User: The target is a bacterial polymerase nucleotidyl transferase domain-containing protein, possibly just one domain: MVDMAEIQALTDRIAVEFRPERIILFGSHAWGTATPDSDVDLLVVLPFEGKTWRMASEIRKRTRPGFPMDLLVRTPQQVRQQLCRVDPFLSEITREGRVLYEARDAAVGRQGGRRLPHGVP
The starting design is a 66-residue minibinder: GEDIFEVRLEVSSRRGRKRYPIRSVPESALPFFDFYVVLRFRDGRTFSMRFSDLDEAREAFEELRR
Where do they meet?

Reply: The binder's third strand pairs with the target strand carrying Met69, Asp70 and Leu71, while its helix rests against target Trp53. Target Arg60 and Phe89 provide further contacts. All structures and binding effects here are computed, not measured, and may be mistaken.

User: Does glutamate in place of Ser52 compromise binding relative to the starting design?

Reply: No, it's a predicted improvement, and this mutant becomes the current lead. The contacts don't explain why. The binder's loop serine has no stable partner, while the glutamate sits near like-charged target Asp87, and binder Arg50 now lies near target Arg74.

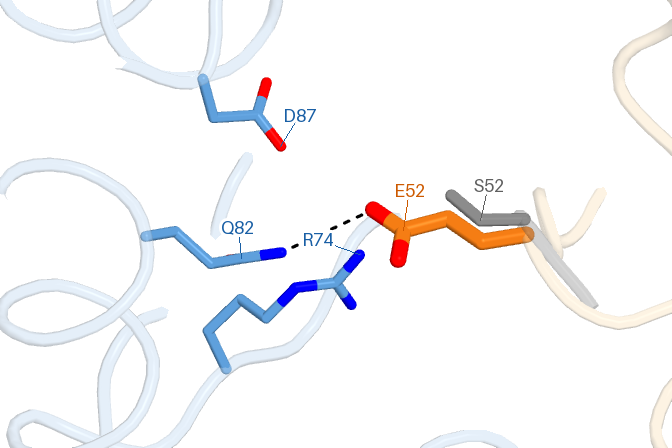
Glutamate in place of Ser52 near target Arg74, Gln82 and Asp87, with the old side chain gray, the new one orange and target residues blue. Each close-up shows one of several predicted models, with close polar atoms joined by dashes; some don't hold up in repeat predictions, and the text doesn't count them.

User: So if I introduce leucine in place of Asp34, isoleucine in place of Arg50 and glycine in place of Glu63, does binding go down?

Reply: No, predicted binding rises sharply, and all three join the current lead. On the third strand, Ile50 keeps arginine's contact with target Phe89, adds Phe26, Asp70, Leu71 and Leu72, and forms a backbone hydrogen bond with Leu71. On the second strand, Leu34 reaches target Phe89, which aspartate doesn't. In the helix, Gly63 gives up a salt bridge to target Arg54 and most contact with Trp53. Covering hydrophobic surface and removing repulsion from target Arg74 probably outweigh those losses, though no single change can take the credit.

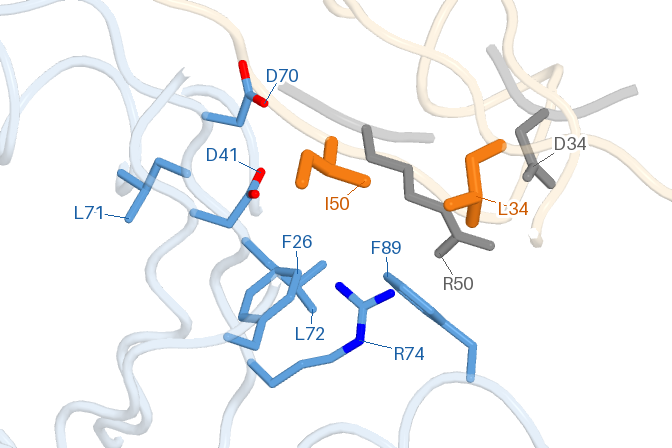
Isoleucine in place of Arg50 and leucine in place of Asp34, with target Phe26, Leu72 and Phe89.

User: In the computational model, do aspartate in place of Gly1 and isoleucine in place of Arg45 tighten or loosen the complex?

Reply: Neither; modelled binding is about the same, so the current lead stays. Binder position 1 has no lasting contact either way. On the third strand, Arg45 grazes target Pro65 and Gly66, whereas isoleucine rests against Gly66 and Phe67. Binder Leu39 loses contact with target Arg60.

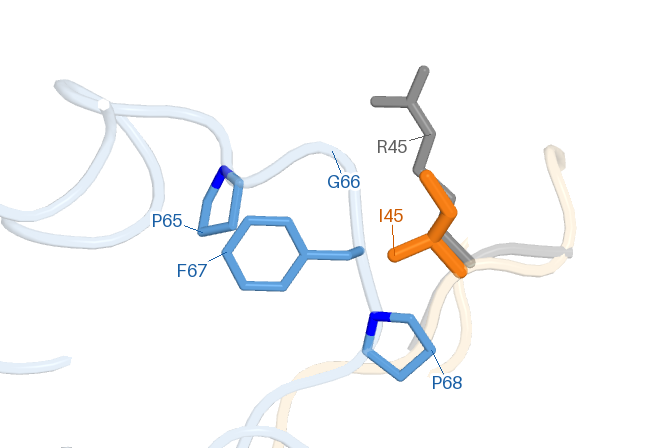
Isoleucine in place of Arg45, beside target Pro65, Gly66 and Phe67.

User: Are tyrosine in place of Phe33 and leucine in place of Phe41 likely to hurt the interaction?

Reply: No, they're predicted to help, and both enter the current lead. On the second strand, neither residue at 33 engages the target, and Leu41 touches target Arg60 less than phenylalanine does. Binder Asp3 replaces Glu2 as that arginine's salt-bridge partner, and binder Arg45 hydrogen-bonds to the backbone of target Pro65. This rearrangement may underlie the gain, but neither change is tested alone.

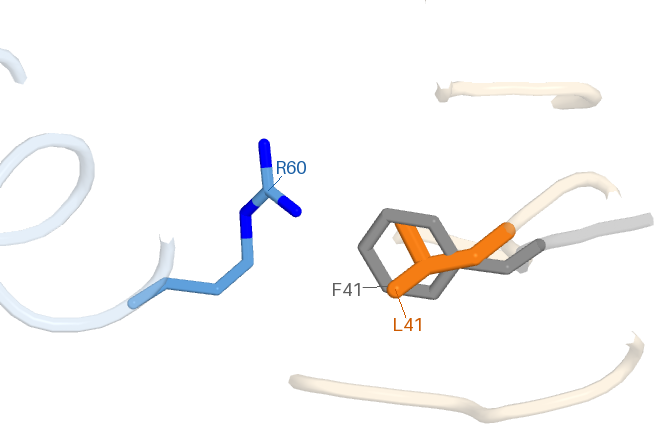
Leucine in place of Phe41, beside target Arg60.

User: Quick check on aspartate in place of Gly1 with isoleucine in place of Arg45, on this new lead: gain, loss, or wash?

Reply: A predicted wash, so neither is kept. Asp1 only brushes target Lys61. Ile45 removes a positive charge near target Arg64 and contacts Gly66 and Phe67, but sacrifices the hydrogen bond to Pro65, perhaps an even trade.

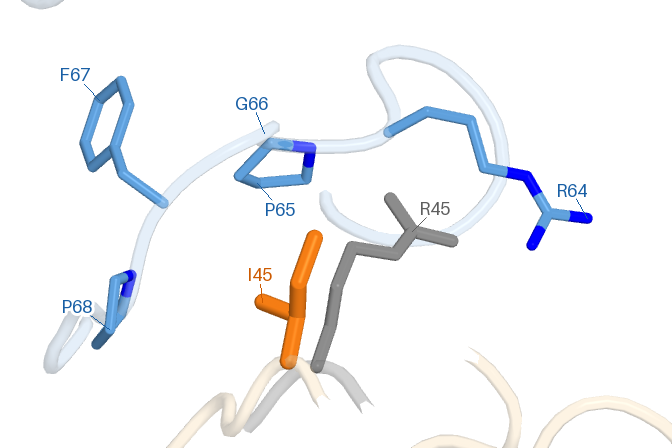
Isoleucine in place of Arg45, along the target loop from Arg64 to Pro68.

User: Do glutamine in place of Ser12, isoleucine in place of Arg45 and proline in place of Leu54 compromise binding?

Reply: No, predicted binding matches the current lead, which stays. Binder positions 12, in the first strand, and 54, in the helix, have no stable target partner before or after. Ile45 makes the same trade, while binder Ile50 loses contact with target Phe26 and Phe89.

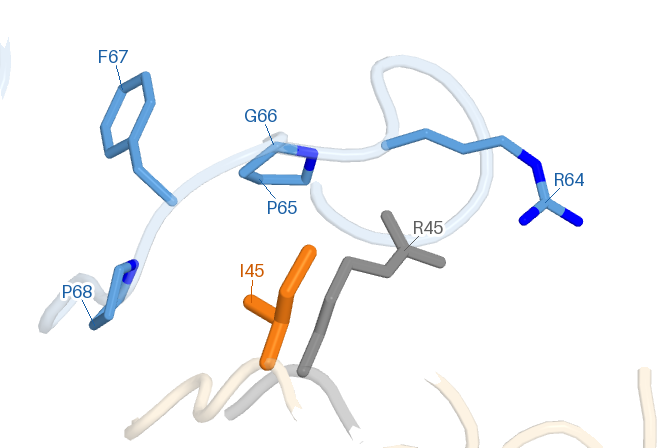
Isoleucine in place of Arg45, with target Arg64, Gly66 and Phe67.

User: If I introduce aspartate in place of Gly1, leucine in place of Arg8 and arginine in place of Lys18, does binding drop?

Reply: No, it holds steady in the prediction, and none is carried forward. Asp1 gains a salt bridge to target Arg60. Binder positions 8 and 18 remain out of steady contact.

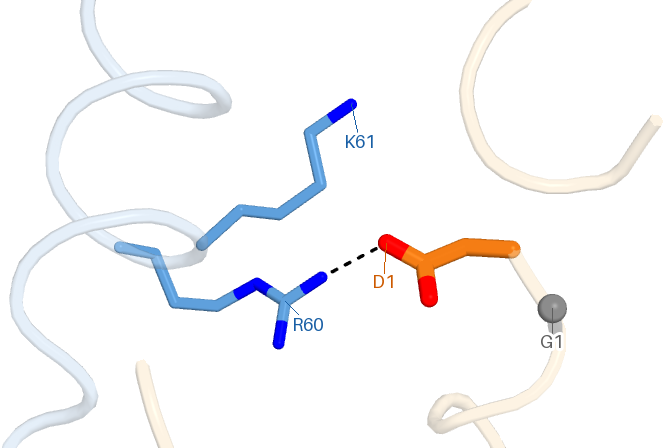
Aspartate in place of Gly1 near target Arg60 and Lys61, with the old binder overlaid on the new pose.

User: Do serine in place of Tyr36, phenylalanine in place of Leu41 and aspartate in place of Glu59 tighten or loosen the complex?

Reply: They greatly loosen the modelled complex and are discarded. On the second strand, Ser36 loses tyrosine's packing against target Asp70. Phe41 regains contact with target Arg60, while binder Asp3 loses its salt bridge there. In the helix, Asp59 keeps the bridge to target Lys51 and adds a hydrogen bond to Trp53. Binder Ile50 also stops packing against target Leu71. Lost packing is a plausible cause, but the blame can't be apportioned.

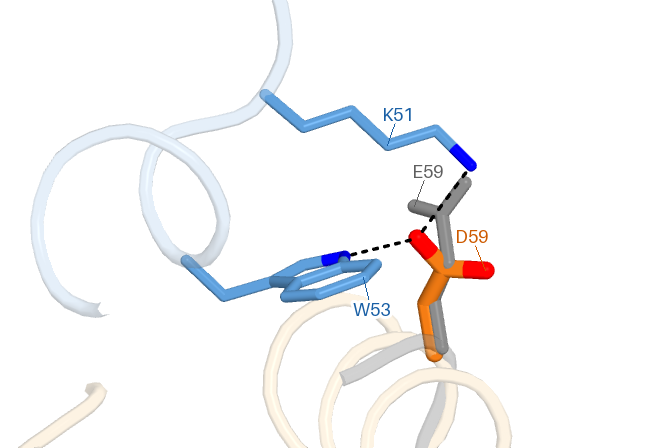
Aspartate in place of Glu59, with target Lys51 and Trp53.

User: Is aspartate in place of Gly1, by itself, likely to hurt the interaction?

Reply: No, the predicted interaction stays about the same, and the current lead stands. Aspartate forms a salt bridge with target Arg60 that glycine lacks, but a charge pair at a flexible chain end may be worth little.

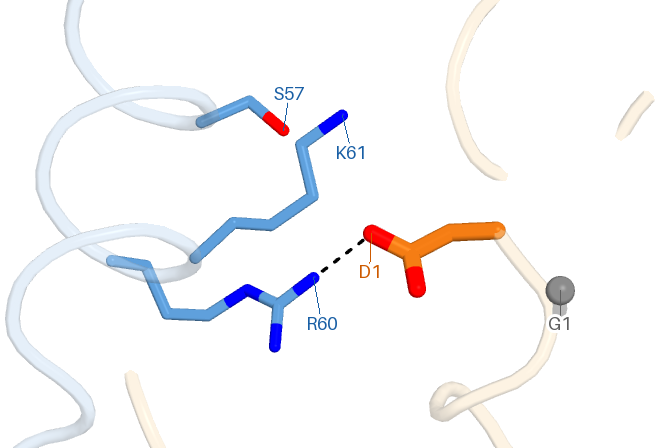
Aspartate in place of Gly1 near target Ser57, Arg60 and Lys61, with the old binder overlaid on the new pose.

User: Aspartate in place of Gly1 plus glutamine in place of Arg66: gain, loss, or wash?

Reply: A computed wash, so neither is adopted. Asp1 again pairs with target Arg60, and the binder's last residue finds no lasting partner as arginine or glutamine.

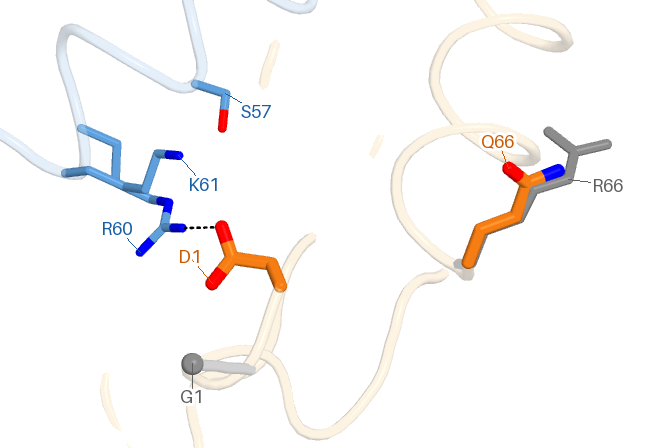
Aspartate in place of Gly1 and glutamine in place of Arg66, with target Arg60 and Lys61 and the old binder overlaid on the new pose.

User: Do threonine in place of Ser24 and glutamine in place of Arg66 compromise binding?

Reply: No, the mutant is predicted to match the current lead, which stays. Neither loop position engages the target before or after, which probably explains it.

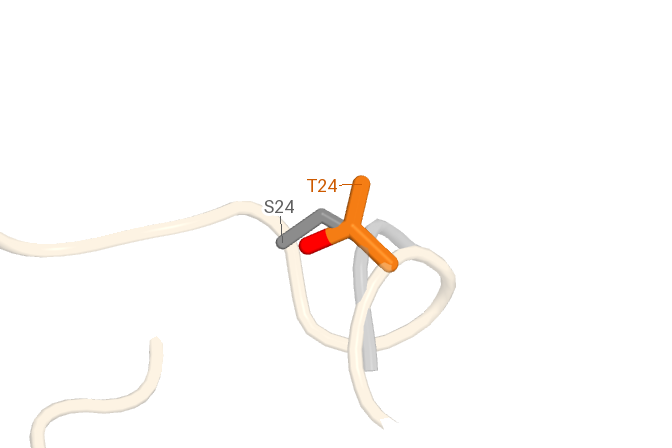
Threonine in place of Ser24, with no target residue near enough to draw.

User: So if I introduce tryptophan in place of both Ile4 and Ile50, does binding go down?

Reply: Yes, predicted binding drops steeply, and the mutant is set aside. Binder Trp4, in a loop, lies against target Arg60 and Lys61, where isoleucine only grazes Arg60. Trp50 keeps most of isoleucine's contacts, including the backbone hydrogen bond, but loses packing against target Leu71. Its bulky ring may fit poorly, although Trp4 could also be responsible.

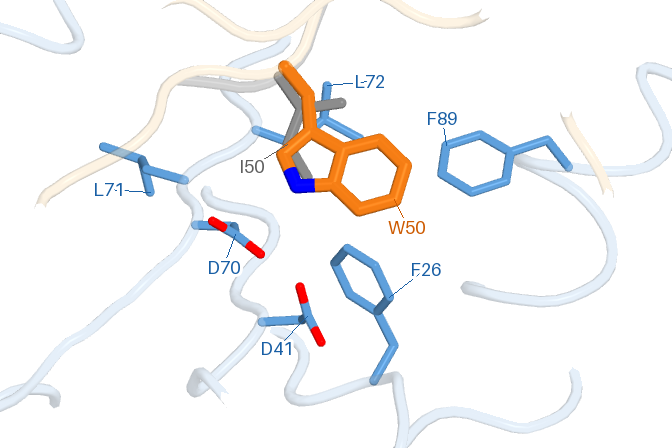
Tryptophan in place of Ile50, among target Phe26, Leu71, Leu72 and Phe89.

User: Does isoleucine in place of Arg45, alone, tighten or loosen the complex?

Reply: Neither; modelled binding is essentially unchanged, so Arg45 stays. Contact with target Gly66 and Phe67 replaces the hydrogen bond to Pro65, the repulsion from target Arg64 goes, and binder Thr46 gains a backbone hydrogen bond with target Met69. These effects appear to cancel.

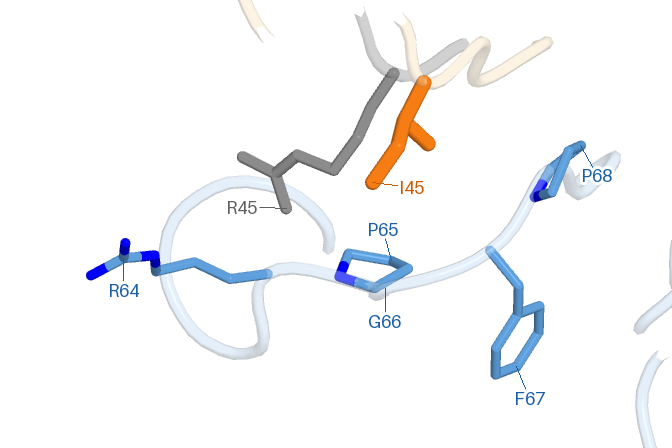
Isoleucine in place of Arg45, facing target Pro65, Gly66 and Phe67.

User: Is arginine in place of Met49 likely to hurt the interaction?

Reply: Yes, it's predicted to hurt badly, so methionine stays. From the third strand, Met49 nestles against target Trp53, Ala56 and Ser57. The mutant can't be placed reliably on the target, so its contacts are unknown, but burying a charge on that largely nonpolar patch is probably costly.

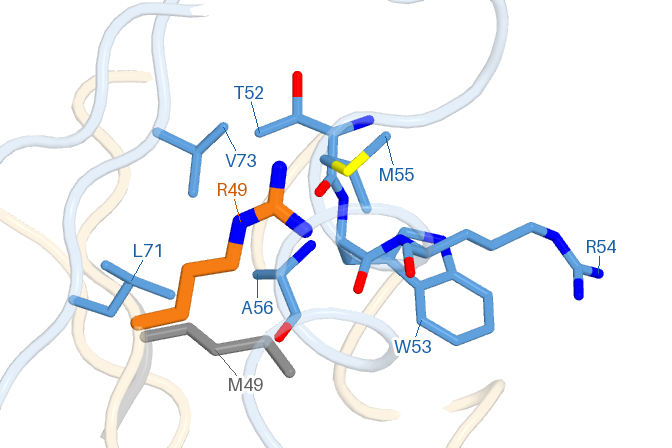
Arginine in place of Met49, overlaid on the earlier design's pose near target Trp53, Ala56 and Leu71.

User: Quick check on lysine in place of Phe5: gain, loss, or wash?

Reply: A predicted wash, and it isn't kept. Neither side chain at this first-strand position makes sustained contact with the target.

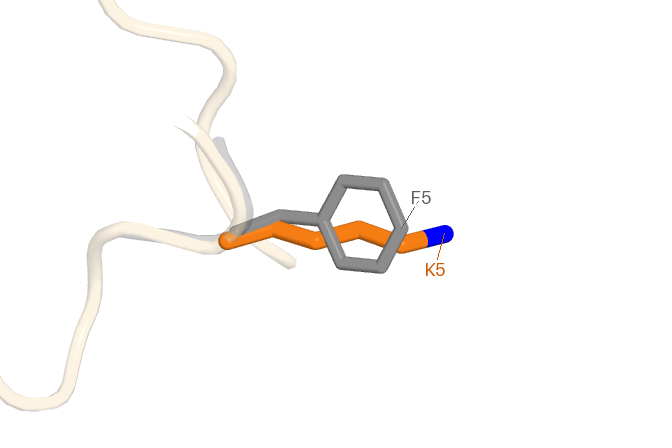
Lysine in place of Phe5, with no target residue near enough to draw.

User: Does alanine in place of Ile50 compromise binding relative to the current lead?

Reply: Yes, it severely compromises predicted binding, so isoleucine stays. Alanine retains the backbone hydrogen bond with target Leu71 but loses packing against Phe26, Asp70, Leu71, Leu72 and Phe89. Binder Ser48 also loses its packing against target Asp70. Strand pairing apparently can't make up for leaving this patch unfilled.

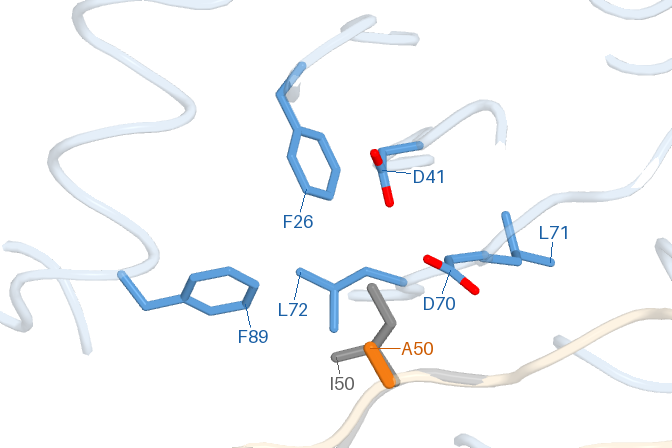
Alanine in place of Ile50, among target Phe26, Asp70, Leu72 and Phe89.

User: If I introduce phenylalanine in place of Tyr36 and isoleucine in place of Arg45, does binding go down?

Reply: No, it's expected to hold steady, and neither is retained. Phe36 only skims target Asp70, Ile45 makes its usual trade, and binder Ile50 loses contact with target Phe26. The tyrosine hydroxyl seems dispensable, at least in this pairing.

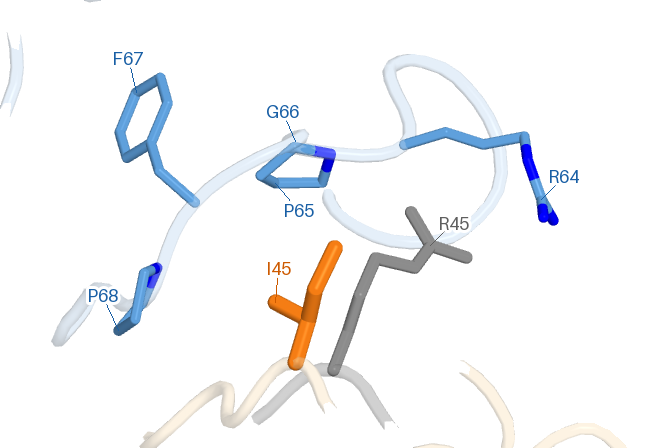
Isoleucine in place of Arg45, next to target Arg64 through Pro68.

User: Which design comes out best overall?

Reply: The current lead, predicted to bind far better than the start. It carries Tyr33, Leu34, Leu41, Ile50, Glu52 and Gly63: GEDIFEVRLEVSSRRGRKRYPIRSVPESALPFYLFYVVLRLRDGRTFSMIFEDLDEAREAFEGLRR

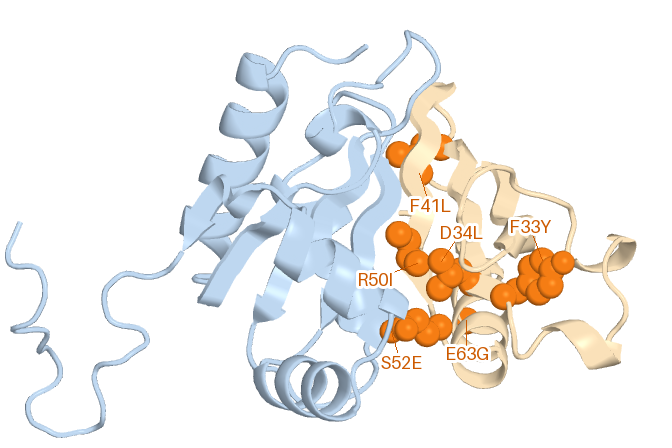
The final complex, with the target pale blue, the binder pale orange and side chains that differ from the start as orange spheres.

User: What does this target want from a binder?

Reply: The predictions favor a strand that pairs with target Met69 and Leu71 through binder Ser48 and Ile50, with hydrophobic side chains on both faces. The clearest preferences are for a medium-sized nonpolar residue like isoleucine at 50, covering target Phe26, Leu72 and Phe89, and an uncharged one like methionine at 49, against target Trp53 and Ala56.

The surrounding contacts are less directly tested. Binder Leu34 covers target Phe89, binder Phe47 meets target Met69 and Leu71, and binder Phe51, Ala60 and Leu64 gather around target Trp53. An aromatic residue at binder position 36 appears to suit target Asp70. Binder Asp3, Glu52 and Glu59 form salt bridges with target Arg60, Arg74 and Lys51 respectively, as binder Arg19 does with target Asp39 and Asp70.

The predictions argue against arginine at 49 and alanine at 50 and, less certainly because other changes accompany them, tryptophan at 50 and serine at 36. An extra salt bridge from position 1 or isoleucine at 45 brings no predicted benefit.